# Computational Binder Notebook: a Minibinder Against a Cytidylyltransferase

The target was 2-C-methyl-D-erythritol 4-phosphate cytidylyltransferase from Lachnospira.

Target sequence: MNYCILLSGGKGKRMGSNTPKQYLEILGHPLIYYSLKAFQESPLIDRIIIVSSPNYENYFKGIIKEYNFDKVYGIAKAGQERYDSVFSGLSMIPNADISDENVCLIHDGARPLVTTDIIENCVADALKYKASVAAVKAKDTIKVANKEGFAIKTPDRASLYQIQTPQSFGLKLVIDAYKKMYEAQETNGVTDDAMVVSKFAGVDSFLTESSYKNIKATTPEDLAIIECFLSKNKTD

Starting minibinder sequence, the first parent sequence: DEDEFRELRDETPGKSDNFRRAFRLLVEIVLADDDDDDDDDDAYELLRAVDNLSDEDKEEFRALASRFVRAYRRYKEER

A model of the two together, with the target as the first chain:
Amino acid sequence: MNYCILLSGGKGKRMGSNTPKQYLEILGHPLIYYSLKAFQESPLIDRIIIVSSPNYENYFKGIIKEYNFDKVYGIAKAGQERYDSVFSGLSMIPNADISDENVCLIHDGARPLVTTDIIENCVADALKYKASVAAVKAKDTIKVANKEGFAIKTPDRASLYQIQTPQSFGLKLVIDAYKKMYEAQETNGVTDDAMVVSKFAGVDSFLTESSYKNIKATTPEDLAIIECFLSKNKTD
Amino acid sequence: DEDEFRELRDETPGKSDNFRRAFRLLVEIVLADDDDDDDDDDAYELLRAVDNLSDEDKEEFRALASRFVRAYRRYKEER
Repeated sequence: MNYCILLSGGKGKRMGSNTPKQYLEILGHPLIYYSLKAFQESPLIDRIIIVSSPNYENYFKGIIKEYNFDKVYGIAKAGQERYDSVFSGLSMIPNADISDENVCLIHDGARPLVTTDIIENCVADALKYKASVAAVKAKDTIKVANKEGFAIKTPDRASLYQIQTPQSFGLKLVIDAYKKMYEAQETNGVTDDAMVVSKFAGVDSFLTESSYKNIKATTPEDLAIIECFLSKNKTD
Repeated sequence: DEDEFRELRDETPGKSDNFRRAFRLLVEIVLADDDDDDDDDDAYELLRAVDNLSDEDKEEFRALASRFVRAYRRYKEER
């Protein structure tokens, strides 16, 4: 029983709009629709939990009914921080399903170009290694700066990766790690799920090969590029 | 419609070298055949090129990309 936690709680700050970016329409559908469809159509995904602002609950109920997204198990309430939203989704999972034989994928709804191949590779690697993060090799030289703004270190680029989602884990592993995080009250600087699992469960994530097309929509230019990629027809 | 698609595909707007490169990469990715191994590297280069555009050129890139998508979809419908 494999779960997807689909996060849709952005405010759209970079888009300069009152409408959160995941609800802006591309080719007649909101951005989040494409992420939802990718998981609905993936053979290895059994259940989807949407995490959204309460203001959008009826919106999602309409989409689920209209497009028969029958893998949607429930709609959880977004929290104040990303990790609160993830935990809200995790808290909806029945205790009977909490086993590391079951995989939990955590995905940003603003990444509409995730593919079935990426999802399946993430599931396989999470089963094999307990923890998996969709990633691509860094192509730019990266510097570590000191507080005064000087570049003090150039890490080996061959060992650097750009982190994406899905981030995928044994279900018990990630739930227990999040519970420990809250018990310790140590949320400062948490930016992804792999950090939570590494810090609180001692398990490092395998870097699952992804695609540079699996971008997060953060700017209007990103939306234009995504529209073009979605218009591409791989089969006639 | 078909004429607009052909114009956009075959002509690069008279802009900076970076703008021209970004738009040509976009067109190549959209028109690429299935299983093109270079597609992912081109996607990276496209994103980098767009990120380096001026604010004015970013606005023009968005407008041109939208025109290209509309023209491309019409062209495919007429085939």

Every structure and every effect on binding reported here was computed from models, and none has been tested at the bench.

## 1. V30W and L46F

The first mutant carried two mutations. Val30, in helix 2 of the binder, packed against the target's Cys228. Leu46, in helix 3, sat against target residues Ile225 and Phe229. Both were aliphatic side chains on a greasy part of the target, and both were replaced by larger aromatic ones.

For the V30W/L46F variant, the predicted binding affinity declined sharply against the parent sequence, which was kept. Trp30 still met Cys228 and added Ser231, but Phe46 kept only Ile225 and lost Phe229. The salt bridge between the binder's Asp39 and the target's Lys232 also disappeared. A likely reason is that the extra bulk fitted poorly where smaller aliphatic groups had packed. The two mutations were not separated, so neither can be blamed alone.

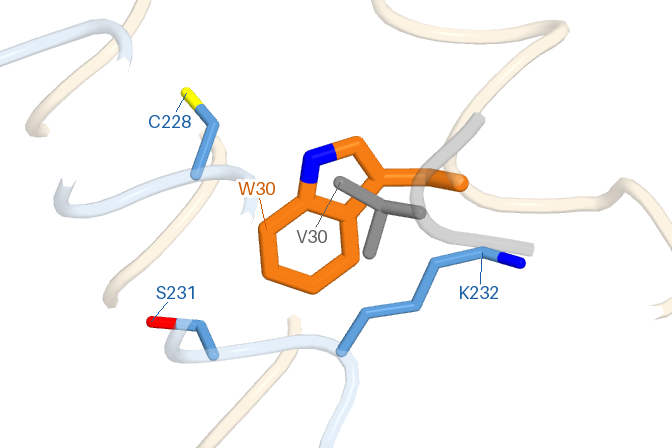
Close-up of V30W, with the old side chain in gray, the new one in orange and target residues Cys228, Ser231 and Lys232 in blue. Only one of the repeated predictions is pictured each time, with dashes for its possible hydrogen bonds; only those that persist from model to model count as bonds in the text.

## 2. R62A

Arg62 lies in helix 4 of the binder. In the parent sequence it packed against the target's Pro220, Glu221 and Ala224, and its positive charge formed a salt bridge with Glu221. The mutation to alanine removed the charge and most of the side chain's length.

In the R62A variant, predicted recognition of the target was intact, about level with the parent sequence, which stayed in place. Ala62 still touched Pro220 and Glu221, though the salt bridge was gone. Elsewhere, Ile29 of the binder gained contact with Cys228 but lost its backbone hydrogen bond to Lys232. The salt bridge probably contributed little net binding in this model, perhaps because it sat at a polar surface where water can compensate.

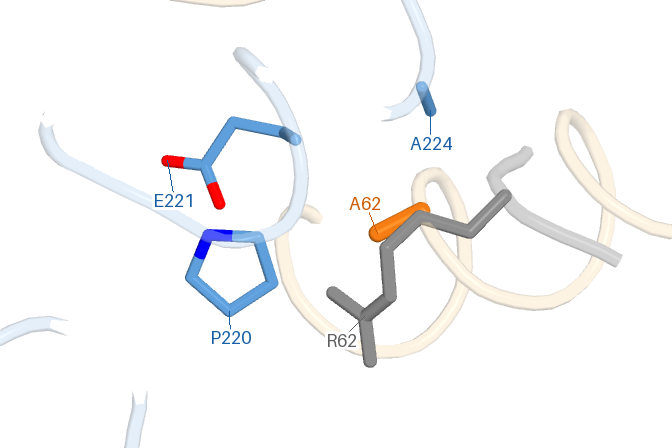
Close-up of R62A, with target residues Pro220, Glu221 and Ala224.

## 3. L8M and S66R

This mutant paired a change away from the interface with one near its edge. Leu8, in helix 1, had no steady contact with the target. Neither did Ser66, in helix 4. L8M exchanged one hydrophobic side chain for another, while S66R put a long, positively charged side chain in place of a small polar one.

The L8M/S66R variant was annotated, by prediction, as affinity-enhancing. It ranked better than the parent sequence and became the new parent. Met8 still had no steady contact, and Arg66 made only a slight one with the target's Glu227. The binder's Lys76 gained a hydrogen bond to the backbone of Ser231. Attraction between Arg66 and the acidic Glu227 is a plausible reason, but the pair was never split, so the credit remains unassigned.

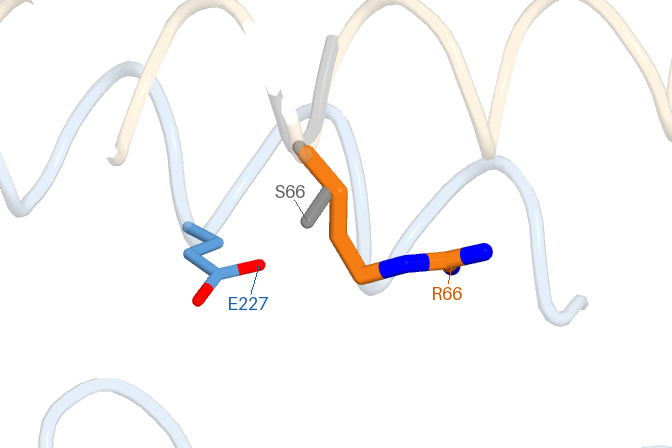
Close-up of S66R, with target residue Glu227.

## 4. A65N

Ala65, in helix 4, had only marginal contact with the target's Ala224 and Cys228. The mutation to asparagine brought a larger, polar side chain to this spot, one able to form hydrogen bonds.

I'd call A65N a loser for binding the target, as far as the prediction goes: it ranked worse than the parent sequence, which was retained. Yet Asn65 packed against Ala224 and formed a hydrogen bond to that residue's backbone. The gain in visible contacts therefore did not explain the result. One inference is that burying a polar amide beside small, nonpolar Ala224 cost more than the new hydrogen bond returned.

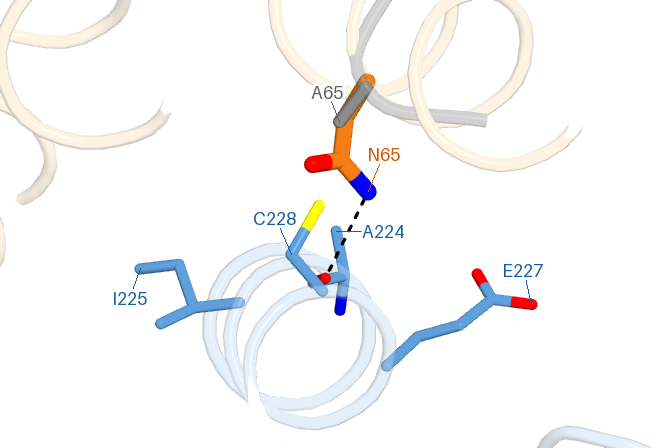
Close-up of A65N, with target residues Ala224, Ile225, Glu227 and Cys228.

## 5. R48S and R62A

Two arginines were shortened together. Arg48, in helix 3, formed a salt bridge with the target's Asp140. Arg62, in helix 4, packed against Pro220 and Glu221 and held a salt bridge with Glu221. Serine at 48 stayed polar but carried no charge, and alanine at 62 was the same mutation tried earlier in the starting sequence.

From what the model said, R48S with R62A likely diminished binding, and the parent sequence stood. Ser48 made only a faint contact with Asp140, and Ala62 kept Glu221 alone. Tyr72 of the binder also lost Ser231, and Lys76 lost its hydrogen bond to that residue's backbone. Losing two positive charges opposite two acidic target residues is a reasonable explanation. R62A had been neutral by itself in the earlier parent, which casts some suspicion on R48S, but that mutation was not tested alone.

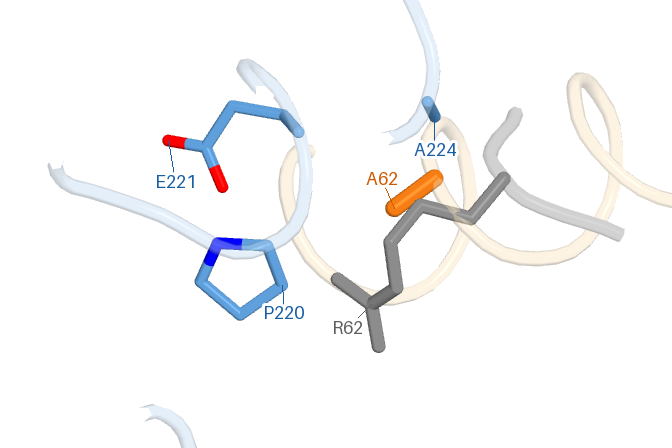
Close-up of R62A, with target residues Pro220, Glu221 and Ala224.

## 6. V50I and F68M

Val50, in helix 3, packed against the target's Glu221 and Ile225. Phe68, in helix 4, made only a light contact with Cys228. V50I enlarged one aliphatic side chain slightly, and F68M replaced an aromatic ring with a flexible hydrophobic chain.

V50I and F68M, when placed in the parent sequence, were predicted to shift binding to the target strongly in the unfavorable direction. The parent was kept. The direct contacts of both positions were unchanged, so they do not account for so large a drop. The losses lay elsewhere: Leu46 gave up Phe229, and Lys76 gave up its hydrogen bond to the backbone of Ser231. Altered hydrophobic packing may have disturbed these neighbors, but the two mutations cannot be told apart.

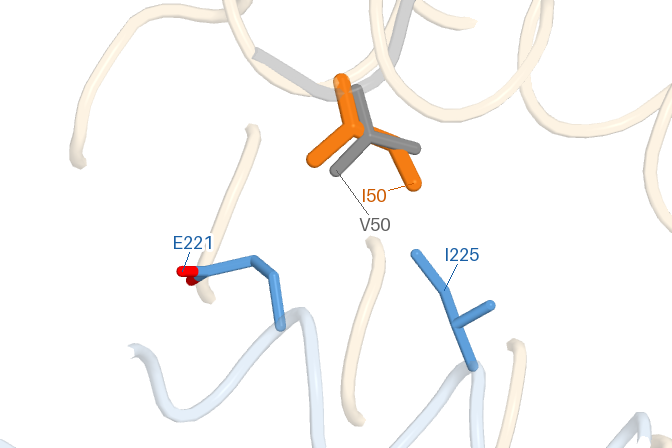
Close-up of V50I, with target residues Glu221 and Ile225.

## 7. V69A

Val69, in helix 4, packed against the target's Glu227 and Cys228. The mutation to alanine trimmed this side chain while leaving it nonpolar.

For the V69A variant, the predicted binding affinity improved over the parent sequence, and the mutant became the new parent. Ala69 kept both Glu227 and Cys228. Around it, Val30 of the binder gained contact with Lys232, and Ala43 gained contact with Tyr212, while Lys76 lost its hydrogen bond to the backbone of Ser231. This mutation was made alone, so the predicted gain belongs to it. The smaller side chain may simply have allowed a better overall fit, though the contacts do not prove that.

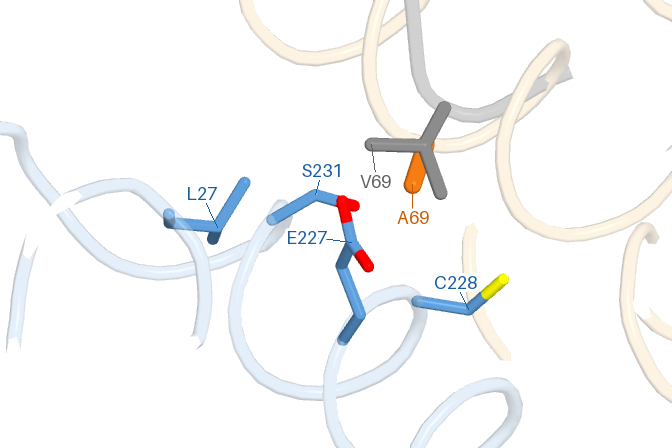
Close-up of V69A, with target residues Leu27, Glu227, Cys228 and Ser231.

## 8. Y72F

Tyr72, in helix 4, packed against the target's Ser231 and Lys232. The mutation to phenylalanine kept the aromatic ring and removed only the hydroxyl group.

In the Y72F variant, predicted recognition of the target was intact, and the parent sequence did not change. Phe72 met the same two residues. The ring appeared to supply what mattered here, with the hydroxyl adding little.

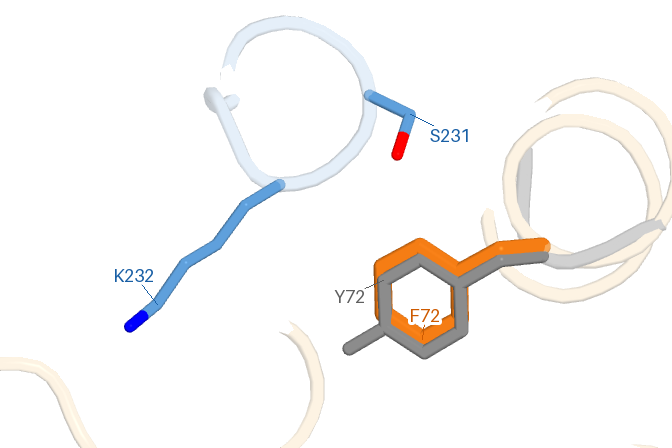
Close-up of Y72F, with target residues Ser231 and Lys232.

## 9. R48K and E77Q

Arg48, in helix 3, now made only a weak contact with the target's Asp140. Glu77, late in helix 4, packed against Thr235. R48K kept the positive charge on a different side chain, whereas E77Q removed a negative charge at similar size.

The R48K/E77Q variant was annotated as affinity-preserving in the predictions, about equal to the parent sequence, which was retained. Lys48 formed a salt bridge with Asp140, while Gln77 lost its steady contact with Thr235. A small gain and a small loss may have offset each other, or neither may have mattered much.

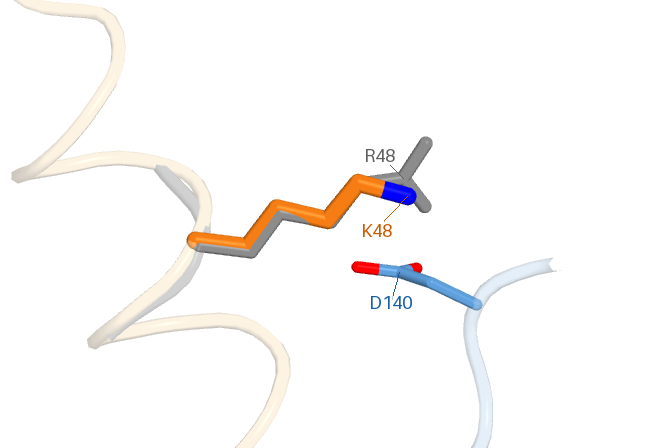
Close-up of R48K, with target residue Asp140.

## 10. R62A and A63E

In the current parent sequence, Arg62 again packed against the target's Pro220, Glu221 and Ala224 and formed a salt bridge with Glu221. Its helix 4 neighbor Ala63 had no steady target contact. This mutant removed the positive charge at 62 and introduced a negative one at 63.

I'd call the R62A/A63E pair neutral for binding the target, by prediction, and the parent sequence remained. Ala62 kept only Glu221, and Glu63 reached nothing steadily. Ala65 and Arg66 gained contact with Ala224, and Lys76 regained its hydrogen bond to the backbone of Ser231, but Leu46 lost Ile225 and Tyr72 lost Lys232. These scattered gains may have balanced the losses.

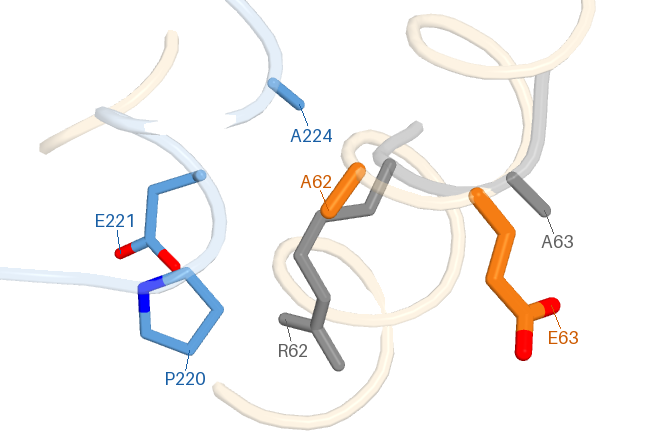
Close-up of R62A and A63E, with target residues Pro220, Glu221 and Ala224.

## 11. D39E

Asp39, in helix 3, packed against the target's Lys213 and formed a salt bridge with it. Glutamate kept the negative charge on a side chain one carbon longer.

From what the model said, D39E likely had no effect on binding, and the parent sequence stayed. Glu39 formed salt bridges with both Lys213 and Lys232. The additional charge pairing brought no predicted advantage, perhaps because salt bridges at polar surfaces often gain little overall.

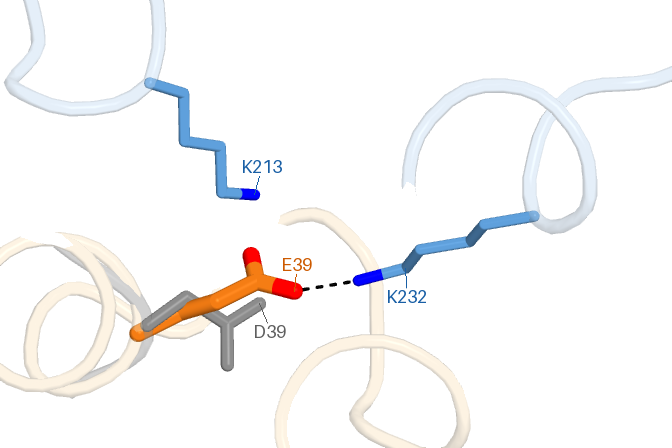
Close-up of D39E, with target residues Lys213 and Lys232.

## 12. D39S and N52R

The same aspartate, with its packing and salt bridge to Lys213, was next replaced by a short, neutral serine. Alongside it, Asn52, in helix 3 and without steady target contact, became a positively charged arginine.

D39S and N52R, when placed in the parent sequence, were predicted to leave binding to the target where it was. No change was carried forward. Ser39 exchanged the salt bridge for a hydrogen bond to Lys213, and Arg52 made no steady contact. A polar partner for Lys213 seemed sufficient, although an effect of N52R cannot be excluded.

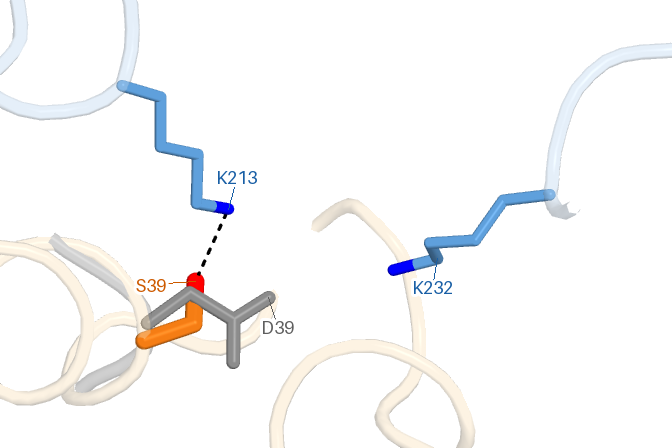
Close-up of D39S, with target residues Lys213 and Lys232.

## 13. D40E

Asp40, in helix 3, packed against the target's Ser211 and Tyr212. It also made hydrogen bonds to Ser211 and to the backbone of Tyr212. The mutation to glutamate lengthened the side chain and retained its charge.

For the D40E variant, the predicted binding affinity held steady, and the parent sequence was kept. Glu40 reproduced every one of those contacts. The conserved acidic group is the likely reason.

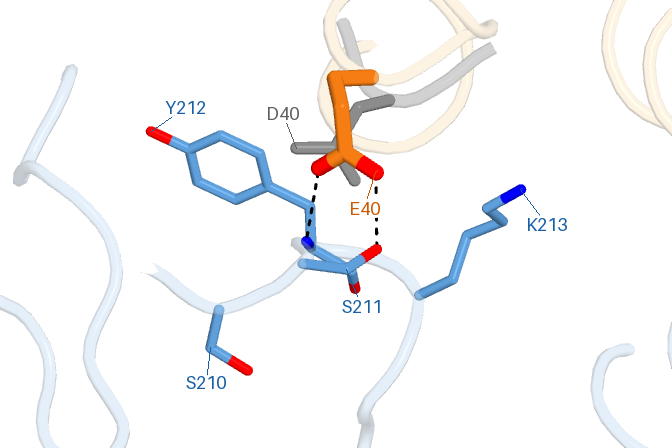
Close-up of D40E, with target residues Ser210, Ser211, Tyr212 and Lys213.

## 14. D40E and R62A

This mutant combined two mutations already seen. Asp40 held Ser211 and Tyr212 as before, and Arg62 held Pro220, Glu221 and Ala224, with its salt bridge to Glu221.

In the D40E/R62A variant, predicted recognition of the target was intact, on a par with the parent sequence, which did not change. Glu40 again kept all the contacts of Asp40, while Ala62 retained only Glu221. Ala65 and Arg66 picked up Ala224, and Lys76 formed a hydrogen bond to the backbone of Asn233. Against that, Ala43 lost Tyr212, Leu46 lost Ile225 and Tyr72 lost Lys232. Modest rearrangements may have compensated for the missing arginine.

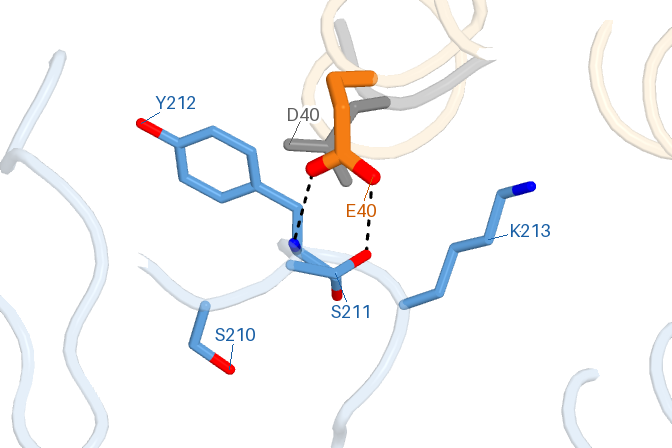
Close-up of D40E, with target residues Ser210, Ser211, Tyr212 and Lys213.

## 15. D55P and Y72F

Asp55, near the start of helix 4, had no steady target contact, and Tyr72 packed against the target's Ser231 and Lys232. D55P introduced a rigid residue, and Y72F again removed the hydroxyl.

The D55P/Y72F variant was annotated as affinity-preserving by the model, so the parent sequence stood. Pro55 touched nothing steadily, and Phe72 kept both target residues. The retained aromatic ring fits the unchanged prediction.

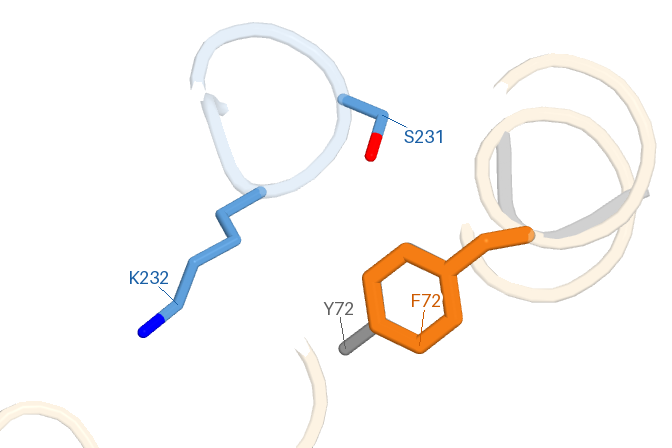
Close-up of Y72F, with target residues Ser231 and Lys232.

## The final design

The best design was the mutant from V69A, which also carried L8M and S66R. It was predicted to bind better than the starting sequence.

Final minibinder sequence: DEDEFREMRDETPGKSDNFRRAFRLLVEIVLADDDDDDDDDDAYELLRAVDNLSDEDKEEFRALARRFARAYRRYKEER

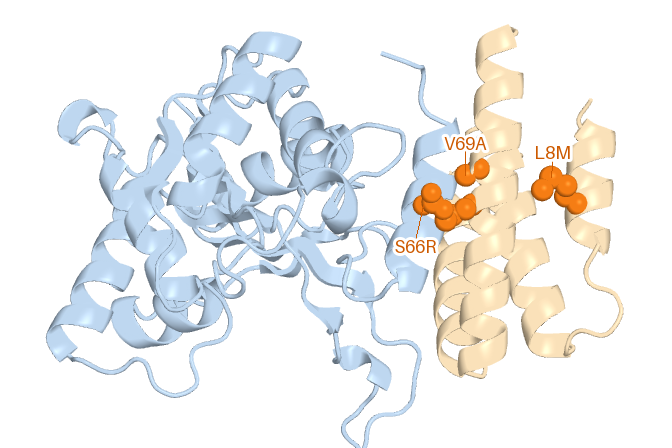
The whole final complex, with the target in pale blue, the binder in pale orange and the side chains that differ from the start as orange spheres.

## What this target wants from a binder

The predictions favor a compact hydrophobic core against the target's Ile225, Cys228 and Phe229. Binder positions 26, 29, 30, 46, 50 and 61 supply it with Leu, Ile, Val, Leu, Val and Phe. Enlarging 30 and 46 together, or changing 50 along with 68, was predicted to be costly, though the individual culprits are unknown. Position 69 favored a small nonpolar side chain, and position 65 favored alanine over asparagine despite the latter's new hydrogen bond.

Around that core, charge and polarity should complement the target. Acidic residues at 39, 40 and 41 face Lys213, Ser211, Tyr212 and Lys139. Position 40 tolerated either acid, and position 39 appeared to accept even serine. A positive charge at 48 suits Asp140, and one at 66 suits Glu227, but neither benefit was isolated. Arg62 could be shortened without a predicted penalty, except when R48S came with it. Position 72 needs an aromatic ring, with or without the hydroxyl.

The broader lesson is that more contacts did not reliably mean better predicted binding. Favor close hydrophobic fit first, matching charges at the rim second, and avoid added bulk or buried polarity in the core.